# Tuning a minibinder against a bacterial DUF192 protein

The target is a bacterial DUF192 domain-containing protein.

Target sequence: MNYLSWILITIIIYPSYLIASNPNLLEASYIKACYKKTICFNLEHANTIKKRTKGLMYRRSLKDNHGMIFSWEEKQYISMWMKNTYISLDMIWLNEKFKVICTKEDAIPFDTTPITCSKKANYVIELNAGTIKKHMIKKNKKFKLNVISEQQ

Starting minibinder: EEEKRKVKVNFSLKINGGEPKTKIVELEVPKKNPKSSEQIIVLLIEQFLKDSNINLDFEDYDIKEAKYDGKALKDGEAIKHFLGEENIVEVVVV

This is the structural model for those sequences.
Amino acid sequence: MNYLSWILITIIIYPSYLIASNPNLLEASYIKACYKKTICFNLEHANTIKKRTKGLMYRRSLKDNHGMIFSWEEKQYISMWMKNTYISLDMIWLNEKFKVICTKEDAIPFDTTPITCSKKANYVIELNAGTIKKHMIKKNKKFKLNVISEQQ
Amino acid sequence: EEEKRKVKVNFSLKINGGEPKTKIVELEVPKKNPKSSEQIIVLLIEQFLKDSNINLDFEDYDIKEAKYDGKALKDGEAIKHFLGEENIVEVVVV
Repeated sequence: MNYLSWILITIIIYPSYLIASNPNLLEASYIKACYKKTICFNLEHANTIKKRTKGLMYRRSLKDNHGMIFSWEEKQYISMWMKNTYISLDMIWLNEKFKVICTKEDAIPFDTTPITCSKKANYVIELNAGTIKKHMIKKNKKFKLNVISEQQ
Repeated sequence: EEEKRKVKVNFSLKINGGEPKTKIVELEVPKKNPKSSEQIIVLLIEQFLKDSNINLDFEDYDIKEAKYDGKALKDGEAIKHFLGEENIVEVVVV
């Protein structure tokens, strides 16, 4: 009589929580980005090669609390420049959870020298120069991003 | 001190529904602090236009698409691998 060893094969199925990013955010034309709930910016969304390569080039001014958010589908090292850009800008790199990972203040108009962040990011926010200092925007703090239907 | 190198790119440009034109475009790029692929594409277009005596300012066109080896360009760092003459970078502007 052969001993039948009952081997119970336990199939451990780990649920994969696919935490989807906000899919309306990636497709939106305009994004409201808020720092500390009350400091909000109304941003044009550069989510295509066409929009990203033009950026804020040729703009003579930005309204207060206006700017641009650049997005990429995949986290990567993001390089920015001031080619054809008339106004001085502040730049804020965000990771996929909208955490500030790098900042650049007072980027020099027309300077094509790459401006980089040593960490991978998904977004860059560009604002009028002086905005980071004015609102004390700090590394490791988060923005909250929401879709808006149009820029005021 | 910023050291530069010359790179050659097999580059094809289609302007506003016209026939694509292909040539080897040469750029000077930094050896360190590389530009993104989208930045390189902007520079390639400008150098191609200059080499071809075409008077078209960047303000007056938009990049509609960019491809590497027949595939849509998705990642800025990817162009670093196809700088050279082996494969073709194809850009459409309008």

All structures and binding effects described here come from computation, not measurement.

## 1. L43W

With L43W, predicted affinity for the target goes down. Leu43, on the binder's first helix, rests against the target's Trp81. Tryptophan finds no stable contact in its place, and binder Gln39 loses its hydrogen bond to the backbone of target Ser79. The larger ring probably fits poorly and disturbs its neighbors. The starting design remains the parent, the best design so far and the base for the next mutant.

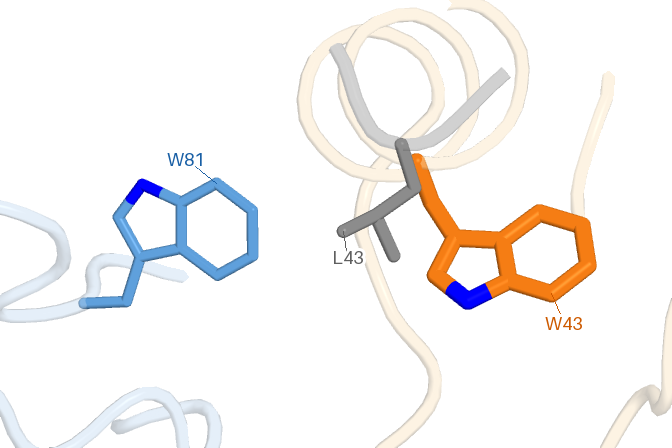
L43W beside target Trp81, with the old side chain in gray, the new one in orange and the target in blue. The close-ups each come from a single predicted structure, whose polar contacts are dashed; a bond that most other predictions lack is treated as absent in the text.

## 2. E59F

The prediction places E59F below the parent. Glu59, in a binder loop, leans on target Tyr58 and hydrogen bonds to it through its own backbone. Phenylalanine still touches Tyr58 and also reaches target Lys54, but the hydrogen bond disappears. The added contact apparently does not repay that loss.

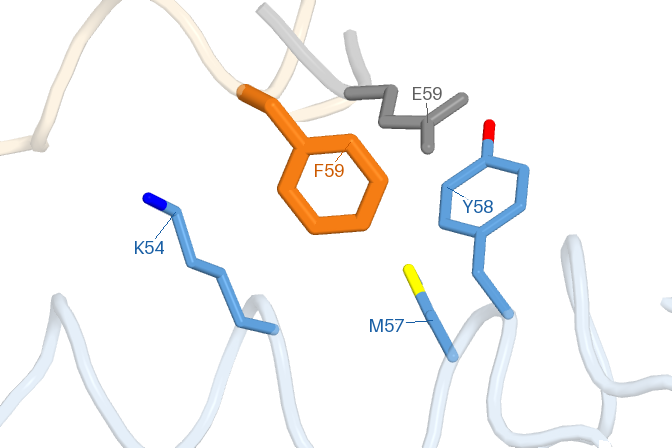
E59F with target Lys54, Met57 and Tyr58.

## 3. E38Y

The modelled consequence of E38Y is much weaker binding. Glu38, on the binder's first helix, lies against target Ile49 and forms a salt bridge with target Arg52. Tyrosine keeps the Ile49 contact but has no charge to offer the arginine.

The effects spread: binder Val42 and Ile63 both lose touch with target Thr53, and binder Glu59 loses its backbone bond to target Tyr58. A new hydrogen bond from binder Asp75 to target Trp72 does not make up for them.

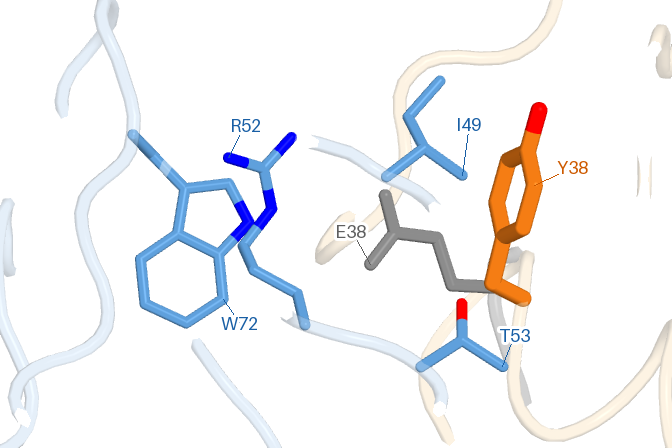
E38Y with target Ile49, Arg52, Thr53 and Trp72.

## 4. I63V

Under I63V, computed affinity goes up. Ile63, on the binder's third strand, sits against Ile49 and Thr53 of a target helix. Valine, one carbon smaller, keeps both contacts and adds a backbone-to-backbone hydrogen bond with target Lys50. Trimming the side chain may let the two main chains settle into a better bonding geometry. This mutant becomes the parent.

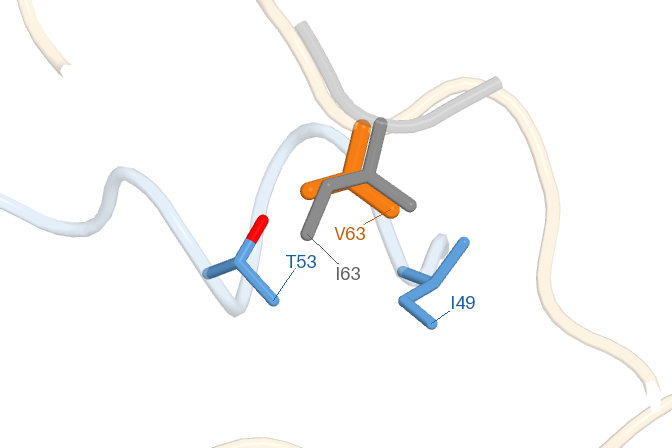
I63V with target Ile49 and Thr53.

## 5. E59D

E59D ranks below the new parent in predicted binding. Aspartate carries the same negative charge as glutamate on a shorter arm, and it retains both the contact with target Tyr58 and the backbone hydrogen bond to it. The contacts do not explain the drop.

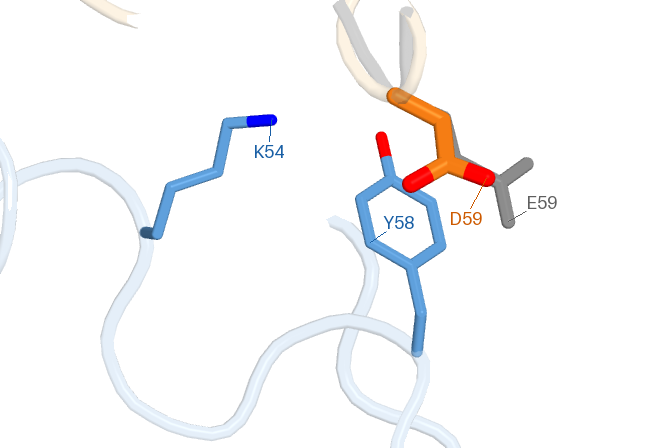
E59D with target Lys54 and Tyr58.

## 6. Q39H

The expected result of Q39H is roughly preserved binding. Gln39, on the binder's first helix, nestles against target Ser79 and Trp81 and makes two hydrogen bonds to Ser79, one to its backbone. Histidine gives up both but bonds to Trp81 and extends the packing to target Met80, while the backbone of binder Pro34 picks up a bond to Ser79. This looks like an even trade between polar networks, and the parent keeps Gln39.

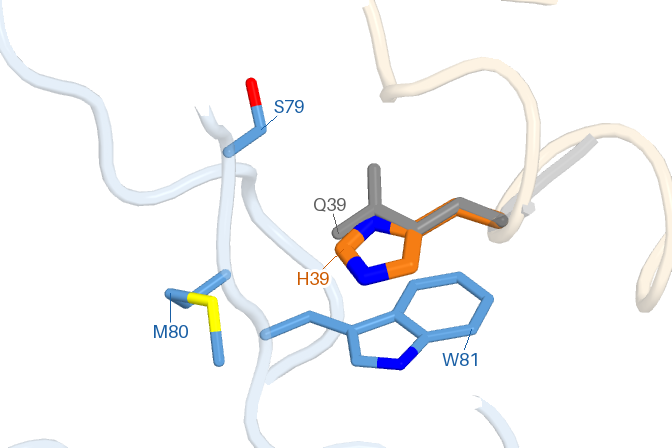
Q39H with target Ser79, Met80 and Trp81.

## 7. E38M

With E38M, predicted affinity falls. Methionine lies along target Arg52 and Thr53, replacing glutamate's Ile49 contact and Arg52 salt bridge. Binder Asp75 takes over both of those jobs, yet the mutant still trails the parent. This suggests that it matters where the acid comes from, with position 38 better placed to serve the arginine.

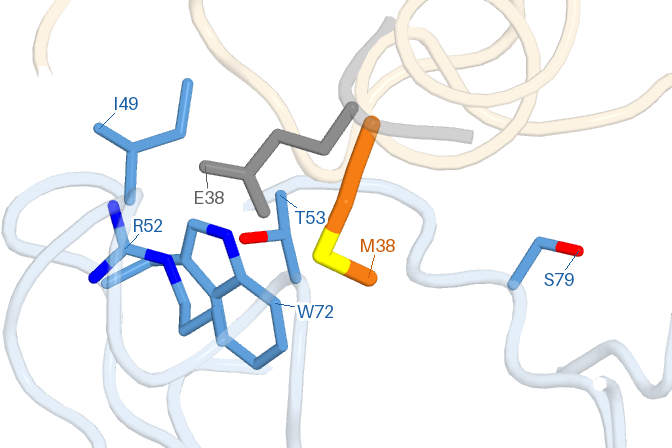
E38M with target Ile49, Arg52, Thr53, Trp72 and Ser79.

## 8. E59K

The calculation puts E59K above the parent. The charge on this binder loop residue reverses, but lysine touches target Tyr58 and hydrogen bonds to it through the backbone just as glutamate does. No new contact accounts for the gain, though a broader electrostatic effect is possible. The parent now carries E59K/I63V.

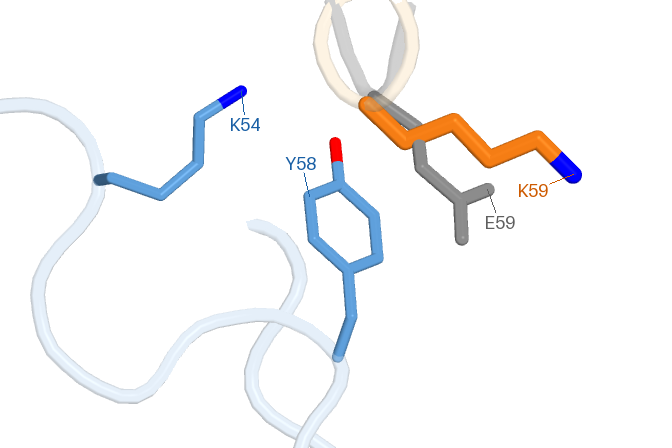
E59K with target Lys54 and Tyr58.

## 9. E38V

The predicted consequence of E38V is weakened binding. The short, nonpolar valine touches only target Thr53, giving up Ile49 and the Arg52 salt bridge. Binder Asp75 again steps in at both, and binder Glu77 gains a backbone hydrogen bond to target Gln76. Meanwhile, binder Phe58 loses the backbone bond it makes to target Lys54 in the parent. Once more, a relocated salt bridge seems an incomplete substitute.

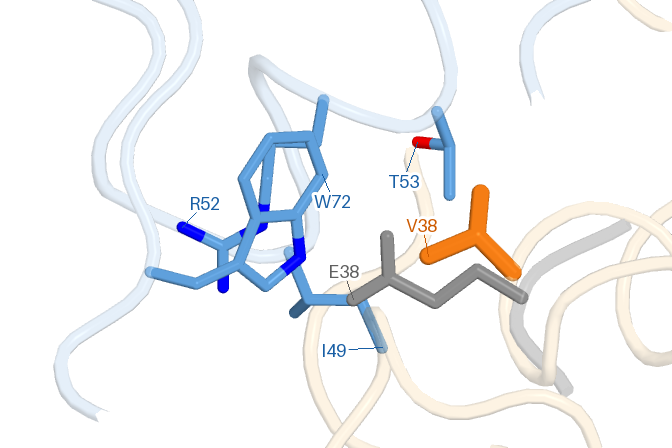
E38V with target Ile49, Arg52, Thr53 and Trp72.

## 10. F58Q

Under F58Q, modelled affinity holds about steady. Phe58, in the binder loop, spreads across target Thr53, Lys54 and Met57. Glutamine keeps the Met57 contact and the backbone bond to Lys54, then adds hydrogen bonds to the Thr53 backbone and to target Asn84. This patch offers both nonpolar surface and polar partners, so the new bonds plausibly offset the lost packing. Phe58 stays in the parent.

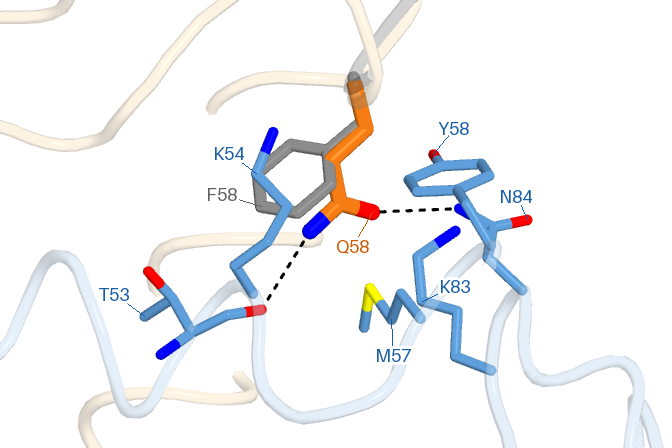
F58Q with target Thr53, Lys54, Met57, Tyr58, Lys83 and Asn84.

## 11. D62K

D62K lands far below the parent in predicted binding. Asp62, on the binder's third strand, forms salt bridges with two target lysines, Lys50 and Lys54. A lysine here still touches Lys50, but it breaks both bridges and brings its positive charge close to that of Lys50. Binder Phe58 also slips off target Thr53. Turning attraction into repulsion is the likely reason for so large a loss.

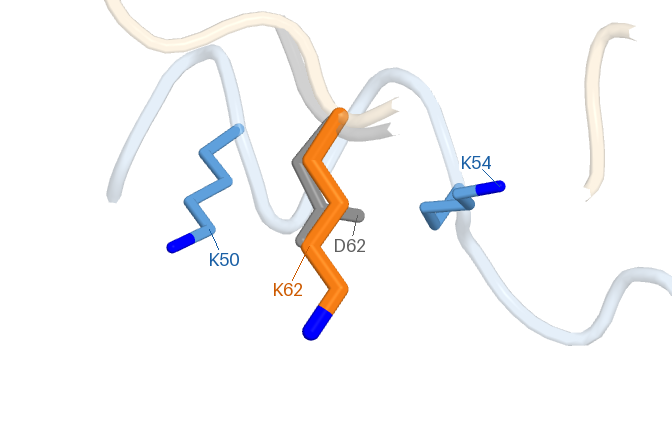
D62K with target Lys50 and Lys54.

## 12. V63A

The computed effect of V63A is weaker binding. Alanine retains valine's backbone hydrogen bond with target Lys50, but its lone methyl group no longer reaches target Ile49 or Thr53, and the binder shifts on the target. The backbone bond alone appears insufficient without enough side chain to brace against the helix.

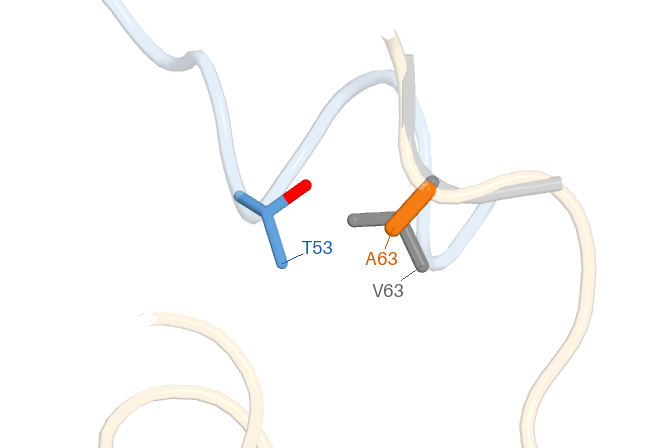
V63A with target Thr53, the old binder overlaid on the new pose.

## 13. S36H

With S36H, expected affinity stays about the same. Ser36, in the loop before the binder's first helix, only grazes target Ser79. Histidine rests on target Trp72, hydrogen bonds to target Gln76 and bonds through its backbone to Ser79. Binder Lys35 also gains a contact with target Trp81. These additions bring no clear benefit, perhaps because the polar groups must give up water to make them. The mutation is not carried forward.

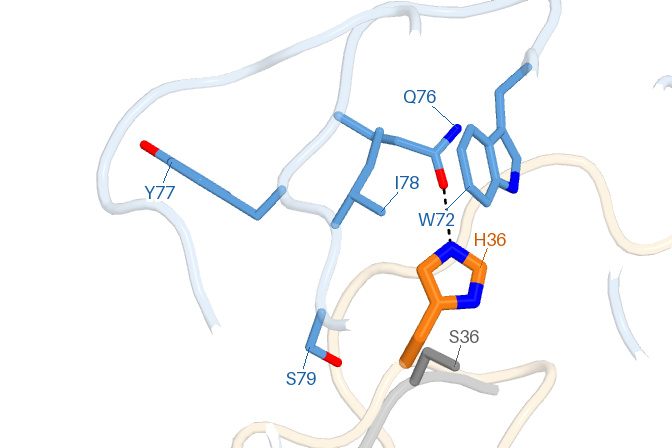
S36H with target Trp72, Gln76, Tyr77, Ile78 and Ser79.

## 14. E38W

The prediction places E38W far below the parent. Tryptophan leaves target Ile49 and the Arg52 salt bridge behind and lies against target Thr53, Met80 and Trp81. Binder Ser36 gains a hydrogen bond to the backbone of target Ser79, while binder Phe58 loses its backbone bond to target Lys54. As with tyrosine, a bulky ring seems to compound the missing charge by unsettling other contacts.

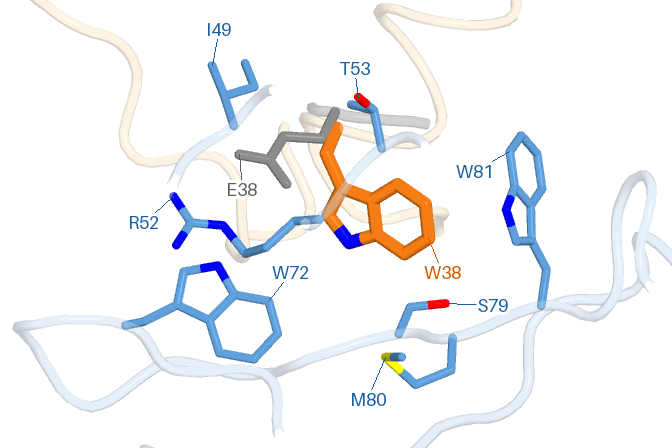
E38W with target residues including Ile49, Arg52, Thr53, Met80 and Trp81.

## 15. V63W

The modelled result of V63W is greatly weakened binding. Tryptophan still touches target Ile49 and Thr53, but the backbone bond with target Lys50 is gone. Binder Val42 also loses Thr53, and binder Lys59 loses its backbone bond to target Tyr58. The large ring probably props the binder away from the target helix.

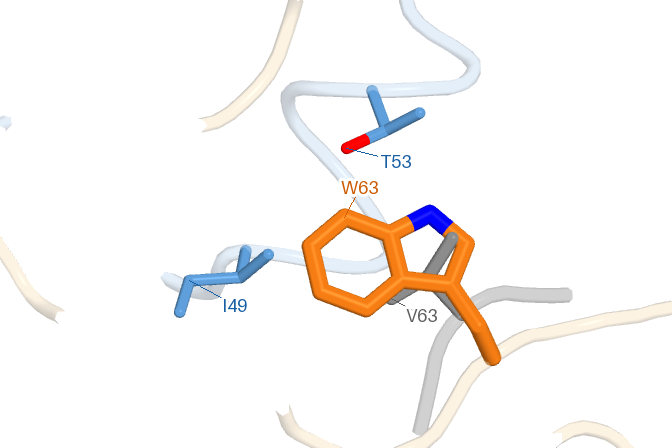
V63W with target Ile49 and Thr53.

## 16. K59R

Under K59R, predicted affinity barely moves. Arginine preserves lysine's positive charge, its contact with target Tyr58 and its backbone bond to that residue, and it adds a hydrogen bond to target Tyr86. Either long, basic side chain appears to suit this position, with no clear reward for the extra bond. The parent keeps Lys59.

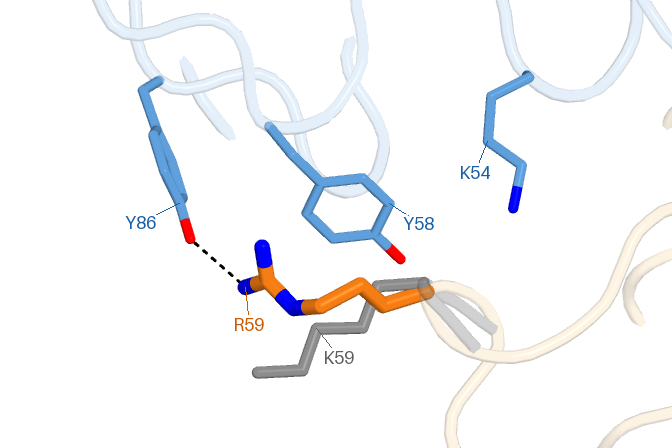
K59R with target Lys54, Tyr58 and Tyr86.

## 17. E46F

E46F falls far below the parent in computed binding. Glu46, on the binder's first helix, forms a salt bridge with target Lys83, which uncharged phenylalanine cannot reproduce. The mutant cannot be placed reliably on the target, so its contacts are unknown. A reasonable inference is that this charge pair helps hold the helix in position.

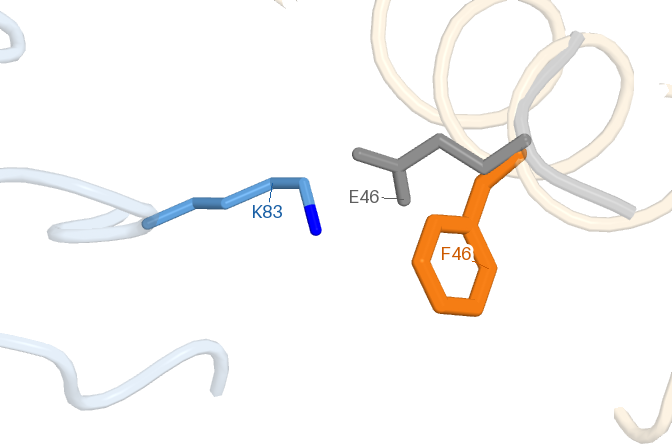
E46F overlaid on the parent's pose, with target Lys83.

## 18. E46W

The predicted consequence of E46W is much weaker binding. Tryptophan likewise removes the acid that pairs with target Lys83, and again no trustworthy bound arrangement emerges. Both replacements tried here are large aromatics, so the cost of losing the charge cannot be separated from the cost of adding bulk.

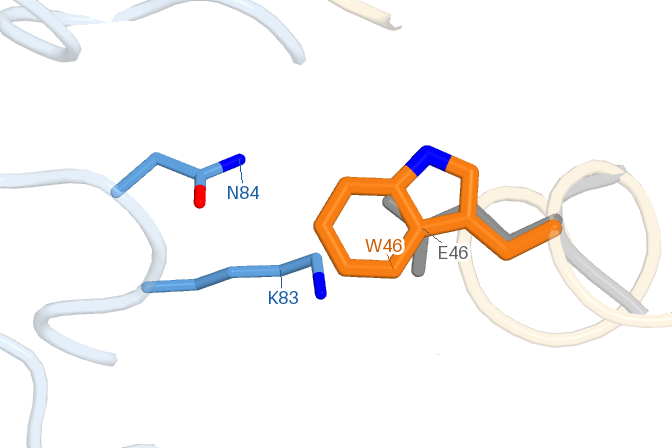
E46W overlaid on the parent's pose, with target Lys83 and Asn84.

## The final design

The best design is E59K/I63V. It is predicted to bind better than the starting minibinder, and its interface is modelled with confidence.

Final sequence: EEEKRKVKVNFSLKINGGEPKTKIVELEVPKKNPKSSEQIIVLLIEQFLKDSNINLDFKDYDVKEAKYDGKALKDGEAIKHFLGEENIVEVVVV

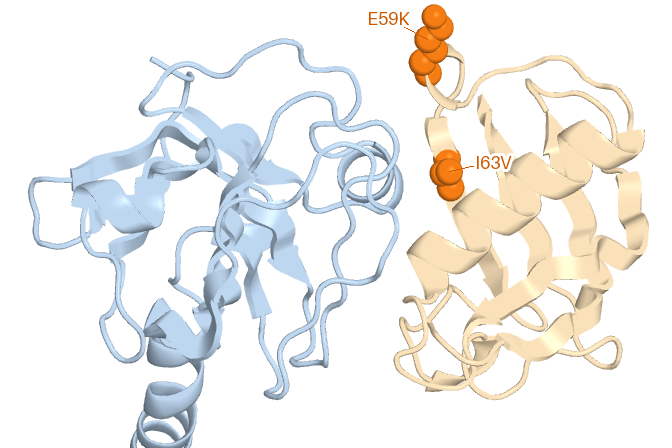
The final complex, with the target in pale blue, the binder in pale orange and the E59K/I63V side chains as orange spheres.

## What this target wants from a binder

The predictions favor three binder acids facing the target's basic residues: Glu38 at Arg52, Glu46 at Lys83, and Asp62 at Lys50 and Lys54. Every replacement tried at these positions lowers predicted affinity, even when new contacts appear.

For nonpolar contacts, they favor moderate size. Valine at binder position 63 reaches target Ile49 and Thr53 while allowing a backbone bond with Lys50, a combination that alanine, isoleucine and tryptophan all miss. Binder Val42 and Leu43 cover target Trp81, and leucine does better than tryptophan at 43.

At binder position 59, beside target Tyr58, the preference is for lysine or arginine with the backbone hydrogen bond intact. Other binder sites are more forgiving: phenylalanine or glutamine at 58, glutamine or histidine at 39, and serine or histidine at 36 give similar predicted binding.

The changes the predictions most strongly disfavor are aromatic rings in place of binder Glu38 or Glu46, a positive charge at 62, and tryptophan at 63.